The target is a bacterial saccharopine dehydrogenase NADP binding domain-containing protein.

Target sequence: MSRILVIGGYGGFGARLSRRLVGSGHAVLVGGRSAEKAARFCATLPGSESIETDRTGDLGPILRKVNPDILIDAAGPFQACCYGVPKACIDAGVHYLDLADARDFVVGIGELDGAAAKAGVAVISGASTVPALSSAVAVELARGLDRVEKVDIALSAATHSTANFSVAKAVLSYLGRPIKLPCGSTFGWQSLKRRRYKMSGATPLRRLVAIVDVPDYDLLPSSLPGNPGVEFRAGTDVSFHMIALWLASWMVRWTGFKLDKFASAFVKLQRLTALGRGDRSAMDVRLIGVRGTEHLDRRWTLIAEDFDGPEIPTMAAALLADDIAAGKIGPGARPAAGLLSLDRFEVCFAKLAIRLEMVASMIDSTEEARDVLVLGN

Starting minibinder sequence: MSEELRRALDRFLGPGSRLYPKPPEDPESAFVAVVRPPSPGSDRLEVVVAPAKSPEDRVRVARALLRRR

Here is the predicted structure of the unmutated complex.
């Protein structure tokens, strides 16, 4: 069990993460810029304490005062962010985790590897749905394949889980701007598609999704046999918001006007225009590859209901915090991709209103394989 | 798990797949695996795997997995 300082620990995902860490038996310090909000949140969570922190300031004094074992940065935004927080952790001998999905930040964390190793601390970036869960799923789907040809990921969050400043800042940072892909480039948010999240015995969940900037483009090809192409799309549950962002992406592309300064106004407008219950989110990962002469098509699908979707981004950081506390993570700096297997997340999913399904298909002419219909356990 | 079932699942999902019971020491955290009939005009077989919460739930899940929607 460890003393864990959570920066942004009363915010959207931070509050859920703080509760999850207390539930795992950690002593949690809830940090943020508002001492009042932190104290109010901690009043609802026995086993936590509040502390005022400024993520943009010098964290050295706070780290010396608090002396945590682990700092988790749940505040964001991480786009165009320097490594000030992880460097402060290295200097103080404190382990570091974050919930970043900012491509350059997560992928580039390895530049701190030498310093982290010398200080004897683990520095892990991207301990969230992307890339930690997405890579765990992709690795599992690639099991037994000689070569993976394509990975196609979609993530559709409920509006209430994406209507916060950090998420808005992230989206607006790449809206209408070039995104580098292994096989070329495209523009953020400009390729809208309707994704169908199929779950057996239920009506498919349909959502608009767009190309977004994520670490998976860089991290998955090197983690899978065959250096596959990676496609990643994301969106919200309100089609009007998706279309509005799509239109705004063209305005940005044509004018170069930066919208990220208006993240707060965007969040307010998003909340005022939200329709429906907004309690469902979905994710799927499709992986196509080969084994010998066989072509296999594997798809993993998750649908979260009853407002449980926002729990998912907090799972990887909590699981890695447990692993660090147990001495299972060595020193050095690296992205979270590949550090957790899918079965670790499935234990977390089982406690929530989360439905899971995997489908694997291939052409199979043997009668033995076709005669197997089995309820397992 | 029967050896025939294990071999079939390993063929479709890969050997050592972690998508079915890990660990099955809790009998209420079971999985269900079914082979779907081919769609009309297709010769592709599908193996579908999903978790179940209890022995009673396994039948409900199996019926749902066999309904193509």
């Amino acid at each position: 069990m460890s003393r864990i300082l959570v920066i942004g620990g009363y915010g959207g995902f931070g509050a859920r993460l703080s509760r999850r860490l207390v539930g795992s038996g950690h002593a949690v310090l809830v940090g943020g810029r508002s001492a009042e909000k932190a104290a109010r949140f901690c009043a609802t969570l026995p086993g936590s304490e509040s502390i005022e922190t400024d993520r943009t300031g010098d964290l050295g004094p706070i780290l010396r005062k608090v002396n945590p074992d682990i700092l988790i940065d749940a505040a964001g935004p991480f786009q165009a962010c320097c490594y000030g927080v992880p460097k402060a952790c290295i200097d103080a001998g404190v382990h570091y985790l974050d919930l970043a999905d900012a491509r350059d930040f997560v992928v580039g964390i390895g530049e701190l590897d030498g310093a982290a190793a010398k200080a004897g601390v683990a520095v892990i970036s991207g301990a969230s749905t992307v890339p930690a869960l997405s890579s765990a799923v992709a690795v599992e789907l690639a099991r037994g394949l000689d070569r993976v040809e394509k990975v196609d990921i979609a993530l559709s969050a409920a509006t209430h889980s994406t209507a916060n400043f950090s998420v808005a800042k992230a989206v607006l940072s790449y809206l209408g701007r070039p995104i580098k892909l292994p096989c070329g480039s495209t523009f953020g948010w400009q390729s809208l598609k309707r994704r169908r999240y199929k779950m057996s015995g239920a009506t498919p969940l349909r959502r608009l999704v767009a190309i977004v900037d994520v670490p998976d483009y860089d991290l998955l090809p090197s983690s899978l046999p065959g250096n596959p192409g990676v496609e990643f799309r994301a969106g919200t549950d309100v089609s009007f918001h998706m279309i509005a962002l799509w239109l705004a992406s063209w305005m940005v592309r044509w004018t170069g006007f930066k919208l990220d300064k208006f993240a707060s106004a965007f969040v307010k407008l998003q909340r005022l225009t939200a329709l429906g219950r907004g309690d469902r989110s979905a994710m799927d990962v499709r992986l196509i590859g080969v084994r010998g002469t066989e072509h296999l098509d594997r798809r993993w699908t998750l649908i979260a209901e009853d407002f449980d979707g926002p729990e998912i981004p907090t799972m990887a950081a909590a699981l890695l915090a447990d692993d660090i506390a147990a001495g299972k993570i060595g020193p050095g700096a690296r992205p979270a991709a590949g550090l957790l297997s899918l079965d670790r997340f499935e234990v977390c999913f089982a406690k929530l209103a989360i439905r899971l399904e995997m489908v694997a298909s291939m052409i199979d002419s043997t009668e033995e394989a076709r005669d197997v219909l089995v309820l397992g356990n | 798990m029967s050896e025939e079932l294990r071999r079939a699942l390993d063929r479709f999902l890969g050997p050592g797949s972690r998508l079915y019971p890990k660990p099955p020491e809790d009998p209420e955290s079971a999985f269900v695996a079914v082979v779907r009939p081919p769609s009309p005009g297709s010769d592709r077989l599908e193996v579908v795997v999903a978790p179940a919460k209890s022995p009673e739930d396994r039948v409900r899940v199996a019926r749902a997995l066999l309904r193509r929607r």

All structures, and all judgments of whether a substitution strengthens, weakens or preserves binding, are computed rather than measured.

## Mutant 1: Ala62Ser

The first substitution modeled is Ala62Ser, and it appears to impair binding severely. Ala62 lies in the binder's second helix and has no lasting contact with the target. The mutant cannot be placed reliably on the target, so contacts offer no explanation. Serine is more polar than alanine and less favorable in a helix, which may unsettle the binder's fold.

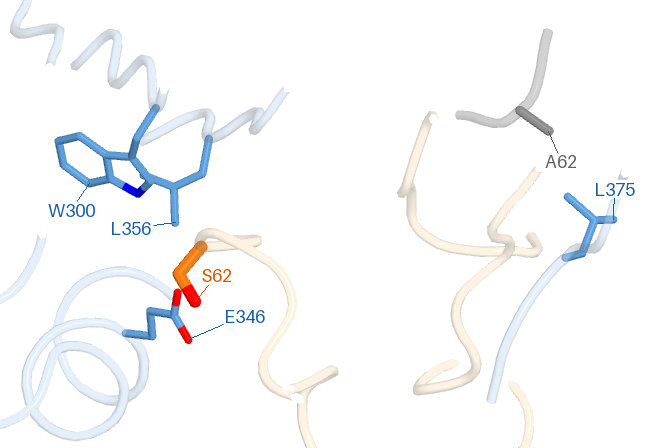
Ala62Ser overlaid on the parent pose with target Trp300, Glu346, Leu356 and Leu375, showing the old side chain in gray, the new one in orange and target residues in blue. Each close-up shows one of several predicted models, with close polar atoms joined by dashes; a bond that most other predictions lack is treated as absent in the text.

## Mutant 2: Val34Thr

If we introduce Val34Thr, the prediction is much looser binding. Val34, in the binder's first strand, makes no consistent target contact, and the mutant has no dependable binding mode. Threonine keeps the branched shape of valine but replaces a methyl group with a hydroxyl, so the cost may come from added polarity within the fold.

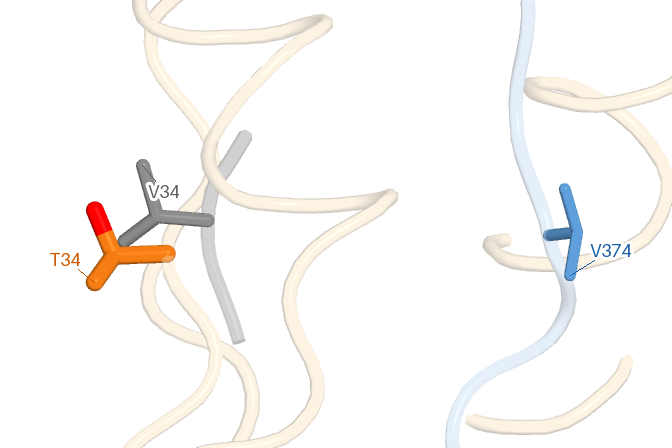
Val34Thr with target Val374.

## Mutant 3: Ser17Thr

The binder with Ser17Thr is predicted to be comparable to the parent sequence. In this binder loop, serine hydrogen bonds to target Glu140, whereas threonine only grazes Glu140 and Arg143. Binder Arg11 and Leu45 also lose contact with target Asp364, and Leu45 gives up a backbone hydrogen bond to target Met362 while gaining contact with Ala369. The serine hydrogen bond seems dispensable, and the parent sequence is retained.

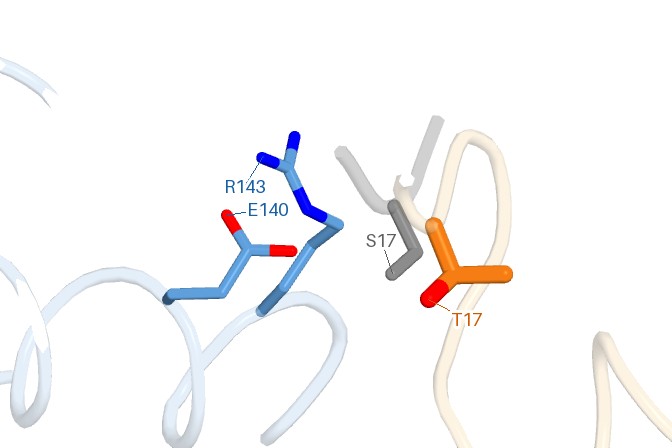
Ser17Thr with target Glu140 and Arg143.

## Mutant 4: Ala64Ile

Consider Ala64Ile. Relative to the parent sequence, predicted affinity is sharply lowered. Ala64, in the binder's second helix, forms a backbone hydrogen bond with target Gly201, and the mutant yields no trustworthy complex. Isoleucine has the same backbone groups, but its bulky, branched side chain may prevent this close approach or strain the helix.

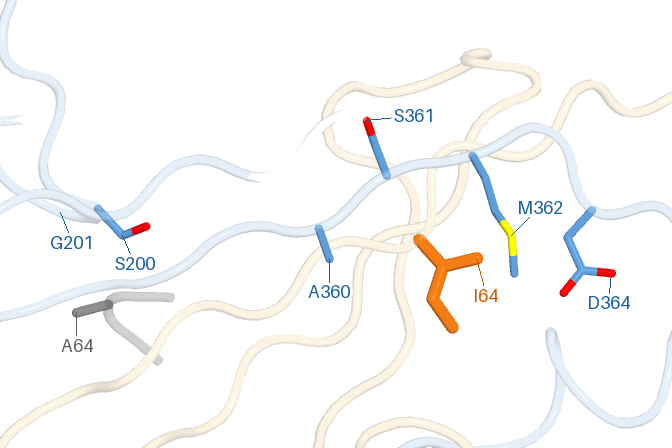
Ala64Ile overlaid on the parent pose, with target Ser200, Gly201 and Met362 among the residues drawn.

## Mutant 5: Phe31Leu

The substitution modeled here is Phe31Leu, and it appears to leave binding essentially unaffected. Phe31, in the binder's first strand, has no persistent target contact, and leucine only brushes target Val374 and Leu375.

Elsewhere, binder Tyr20 gains a hydrogen bond to the backbone of target Met358, and binder Pro21 meets target Asp343 and Glu346. The salt bridge from binder Arg36 to target Glu357 is lost, as is the contact of binder Arg67 with target Gly201. These shifts may offset one another, and the substitution is not kept.

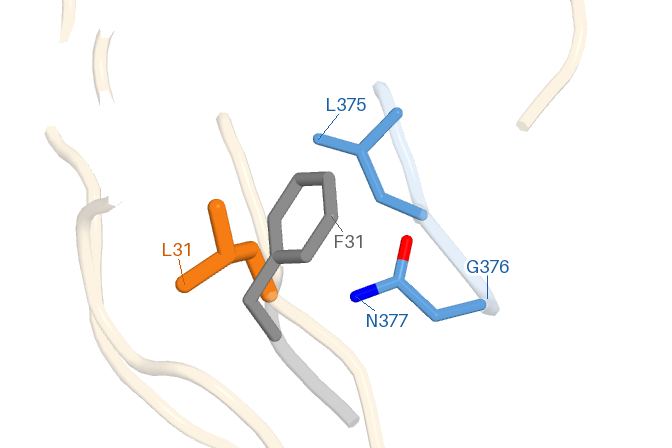
Phe31Leu with target Leu375, Gly376 and Asn377.

## Mutant 6: Pro24Leu

With Pro24Leu introduced, we see about the same predicted binding. Neither residue engages the target from this binder loop, which probably explains the tolerance. Binder Val35 gains contact with target Val372, while binder Leu45, Glu46 and Ala64 lose contacts with target Asp364, Ser361 and Gly201, respectively. The parent sequence stays unchanged.

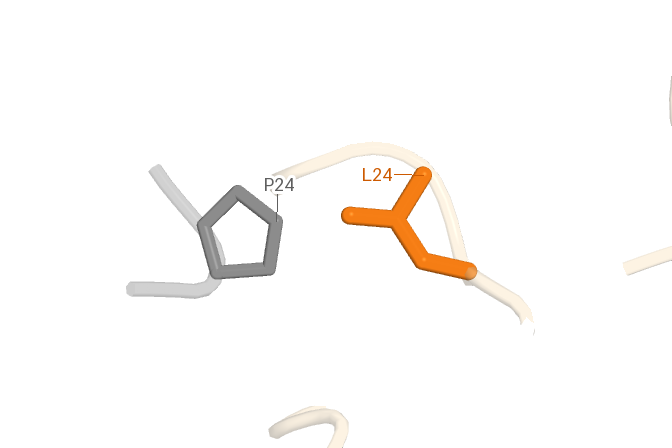
Pro24Leu, with the parent binder overlaid on the mutant pose and no target residue near enough to draw.

## Mutant 7: Pro15Tyr

The binder with Pro15Tyr is a weaker predicted hit than the parent sequence. Pro15 sits in the loop after the binder's first helix, in marginal contact with target Arg143 and Gly144. The mutant's placement is too uncertain to assign new contacts. Proline may help shape this loop, or the tyrosine ring may be too large for the site.

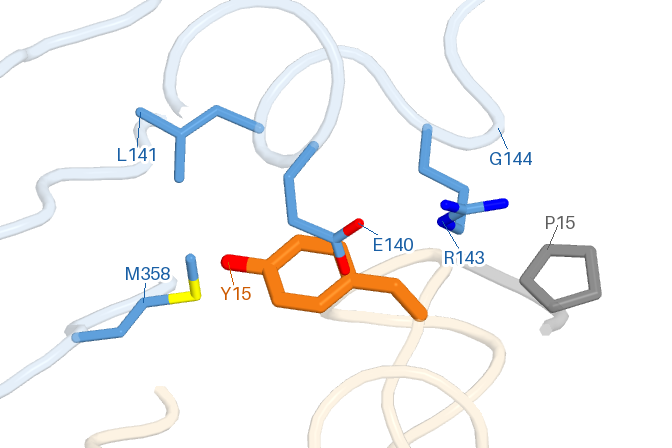
Pro15Tyr overlaid on the parent pose, with target Glu140, Arg143 and Gly144 among the residues drawn.

## Mutant 8: Leu19Tyr

Consider Leu19Tyr. Predicted affinity rises far above that of the parent sequence. Both side chains reach from the binder loop to target Glu140 and Met358. Tyrosine plausibly suits this mixed surface better, offering a broad ring to the methionine and a polar edge compatible with the glutamate.

Neighboring binder Arg18 gains packing against target Glu140 and a salt bridge to Glu346, and binder Val49 now rests against target Met358. These gains appear to outweigh the loss of three binder-to-target links: the Ser17–Glu140 hydrogen bond, the Arg36–Glu357 salt bridge and the Leu45–Met362 backbone hydrogen bond. This mutant becomes the parent sequence.

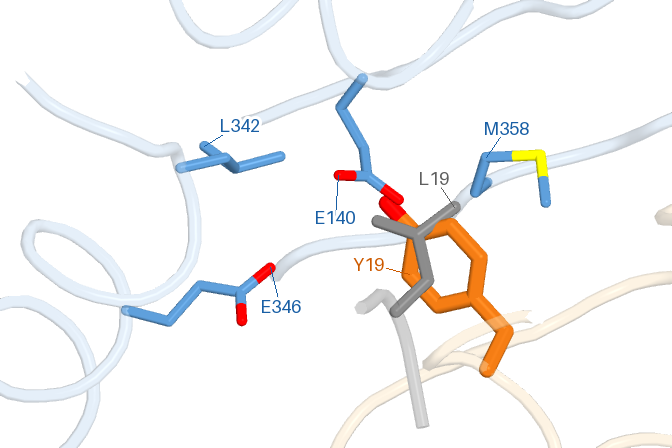
Leu19Tyr with target Glu140, Leu342, Glu346 and Met358.

## Mutant 9: Lys53Val

Modeling Lys53Val suggests that it greatly impairs binding. Lys53, in the loop after the binder's second strand, hydrogen bonds to the backbone of target Ala350. Valine is short and has no side-chain donor, so it cannot replace that bond. This loss may contribute, although the mutant has no well-defined position on the target from which to confirm it.

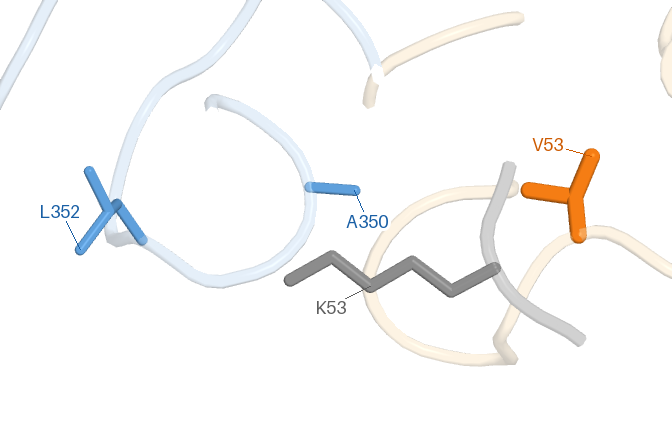
Lys53Val overlaid on the parent pose with target Ala350 and Leu352.

## Mutant 10: Val49Glu

If we introduce Val49Glu, binding is expected to become far looser. Val49 belongs to the binder's second strand, which pairs with a target strand, and it both contacts the side chain of target Met358 and hydrogen bonds to its backbone. No credible complex emerges for the mutant. Glutamate would put a charge against a nonpolar side chain and favors strands less than valine does, either of which could disrupt the pairing.

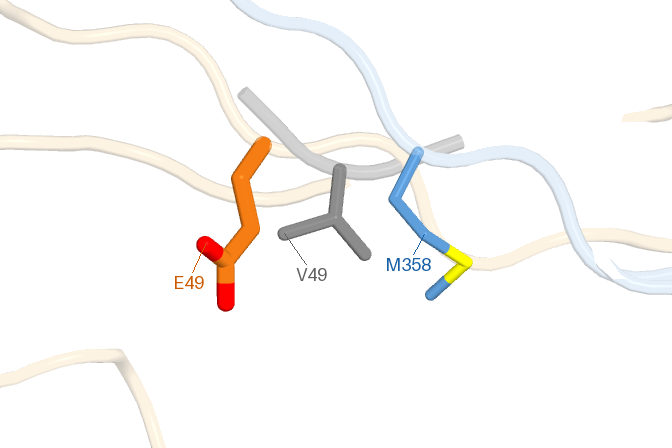
Val49Glu overlaid on the parent pose with target Met358.

## Mutant 11: Gly14Trp

The binder with Gly14Trp is, by prediction, on a par with the parent sequence. In the loop after the binder's first helix, glycine hardly reaches target Arg291, whereas tryptophan lies against target Glu140, Arg143 and Arg298. Binder Leu13 gains a backbone hydrogen bond to target Arg291, and binder Arg36 regains its salt bridge to target Glu357.

However, binder Tyr19 loses contact with target Glu140, so the two rings may compete for the same surface. The added contacts bring no clear benefit, and Gly14 is retained.

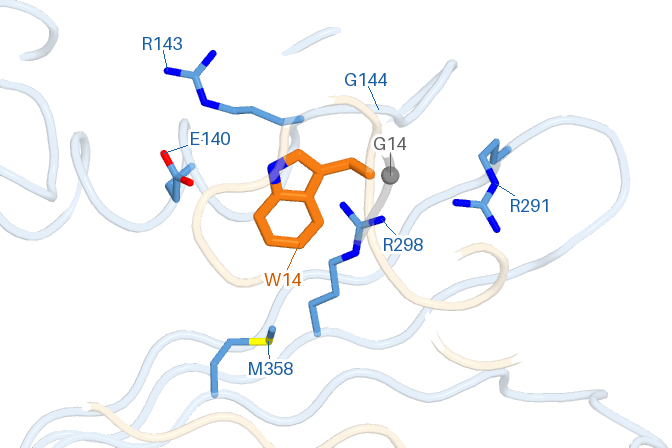
Gly14Trp with target Glu140, Arg143, Arg291 and Arg298 among the residues drawn.

## Mutant 12: Arg11Lys

Consider Arg11Lys. Against the parent sequence, computed affinity is lowered. From the binder's first helix, both residues make a backbone hydrogen bond to target Arg291 and contact target Met362, but only arginine forms a salt bridge with target Glu294. Positive charge alone therefore seems insufficient, and the longer reach and forked tip of arginine probably secure the pair.

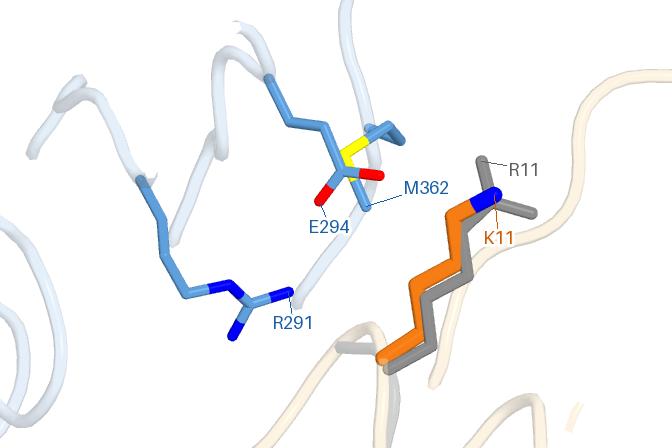
Arg11Lys with target Arg291, Glu294 and Met362.

## Mutant 13: Phe12Leu

In this case the modeled substitution is Phe12Leu, and it appears to enhance binding. Leucine preserves the contacts that phenylalanine makes from the binder's first helix: a backbone hydrogen bond to target Arg298 and packing against target Ala360, Ser361 and Met362.

The main difference is at adjacent binder Leu13, which gains contacts with target Arg298, Met358 and Ala360, while binder Arg18 loses its packing against target Asp343. The smaller side chain may let the helix settle more closely onto the target. The substitution joins Leu19Tyr in the parent sequence.

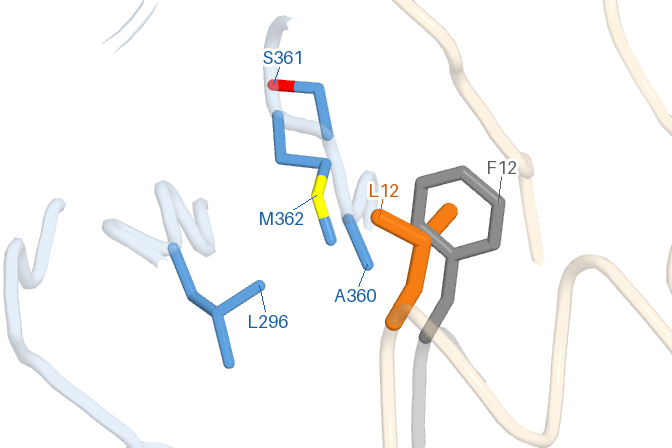
Phe12Leu with target Leu296, Ala360, Ser361 and Met362.

## Mutant 14: Val61Leu

Introducing Val61Leu gives looser predicted binding. Neither residue holds a contact with the target from the binder's second helix, so the effect is probably indirect. Binder Ala64 gains contact with target Ser200, but binder Arg60 comes close to the like-charged target Arg355.

Binder Arg36 also loses its hydrogen bond to target Ser200, and binder Leu13 and Val49 lose packing against target Arg298 and Met358, respectively. The larger leucine may shift the helix enough to disturb these sites, and Val61 is retained.

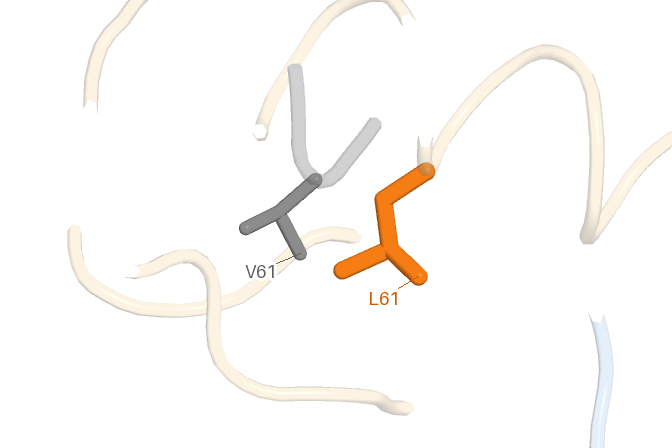
Val61Leu, with no target residue near enough to draw.

## The resulting design

The best design carries Phe12Leu and Leu19Tyr. Its interface is modeled with confidence, and it is predicted to bind far better than the starting design.

Final sequence: MSEELRRALDRLLGPGSRYYPKPPEDPESAFVAVVRPPSPGSDRLEVVVAPAKSPEDRVRVARALLRRR

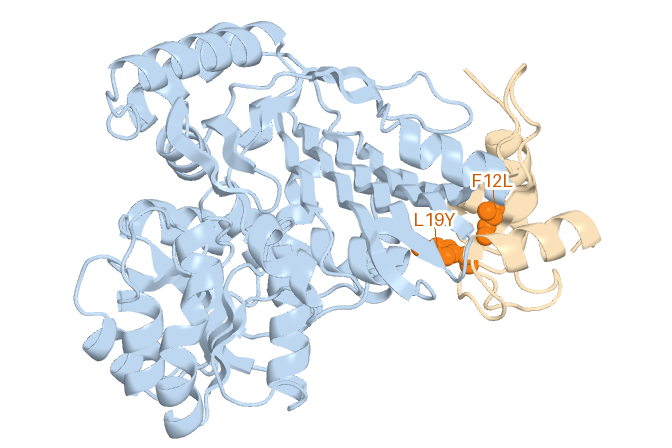
The whole final complex, with the target in pale blue, the binder in pale orange and the Phe12Leu and Leu19Tyr side chains as orange spheres.

## What the predictions favor

The predictions favor a binder strand that pairs with the target, with binder Leu45, Val47 and Val49 hydrogen bonding to the backbones of target Met362, Ala360 and Met358. Nonpolar side chains cover this target strand: valine at binder position 49, leucine at 13, and leucine in preference to phenylalanine at 12. Tyrosine is favored over leucine at binder position 19, where target Met358 adjoins Glu140.

Polar contacts surround this core. Binder position 11 favors arginine over lysine for reaching target Glu294, and position 53 favors lysine over valine near the backbone of target Ala350. In the final model, binder Arg18 also pairs with target Glu140 and Glu346, and binder Arg44 with target Asp297, although neither arginine is tested by substitution.

The predictions disfavor glutamate at binder position 49, tyrosine in place of Pro15, larger side chains at 61 and 64, and the polar replacements tried at 34 and 62. Several of these positions have no lasting target contact, which suggests that preserving the binder's fold matters alongside the interface. The substitutions tried at binder positions 14, 17, 24 and 31 are tolerated but offer no predicted gain.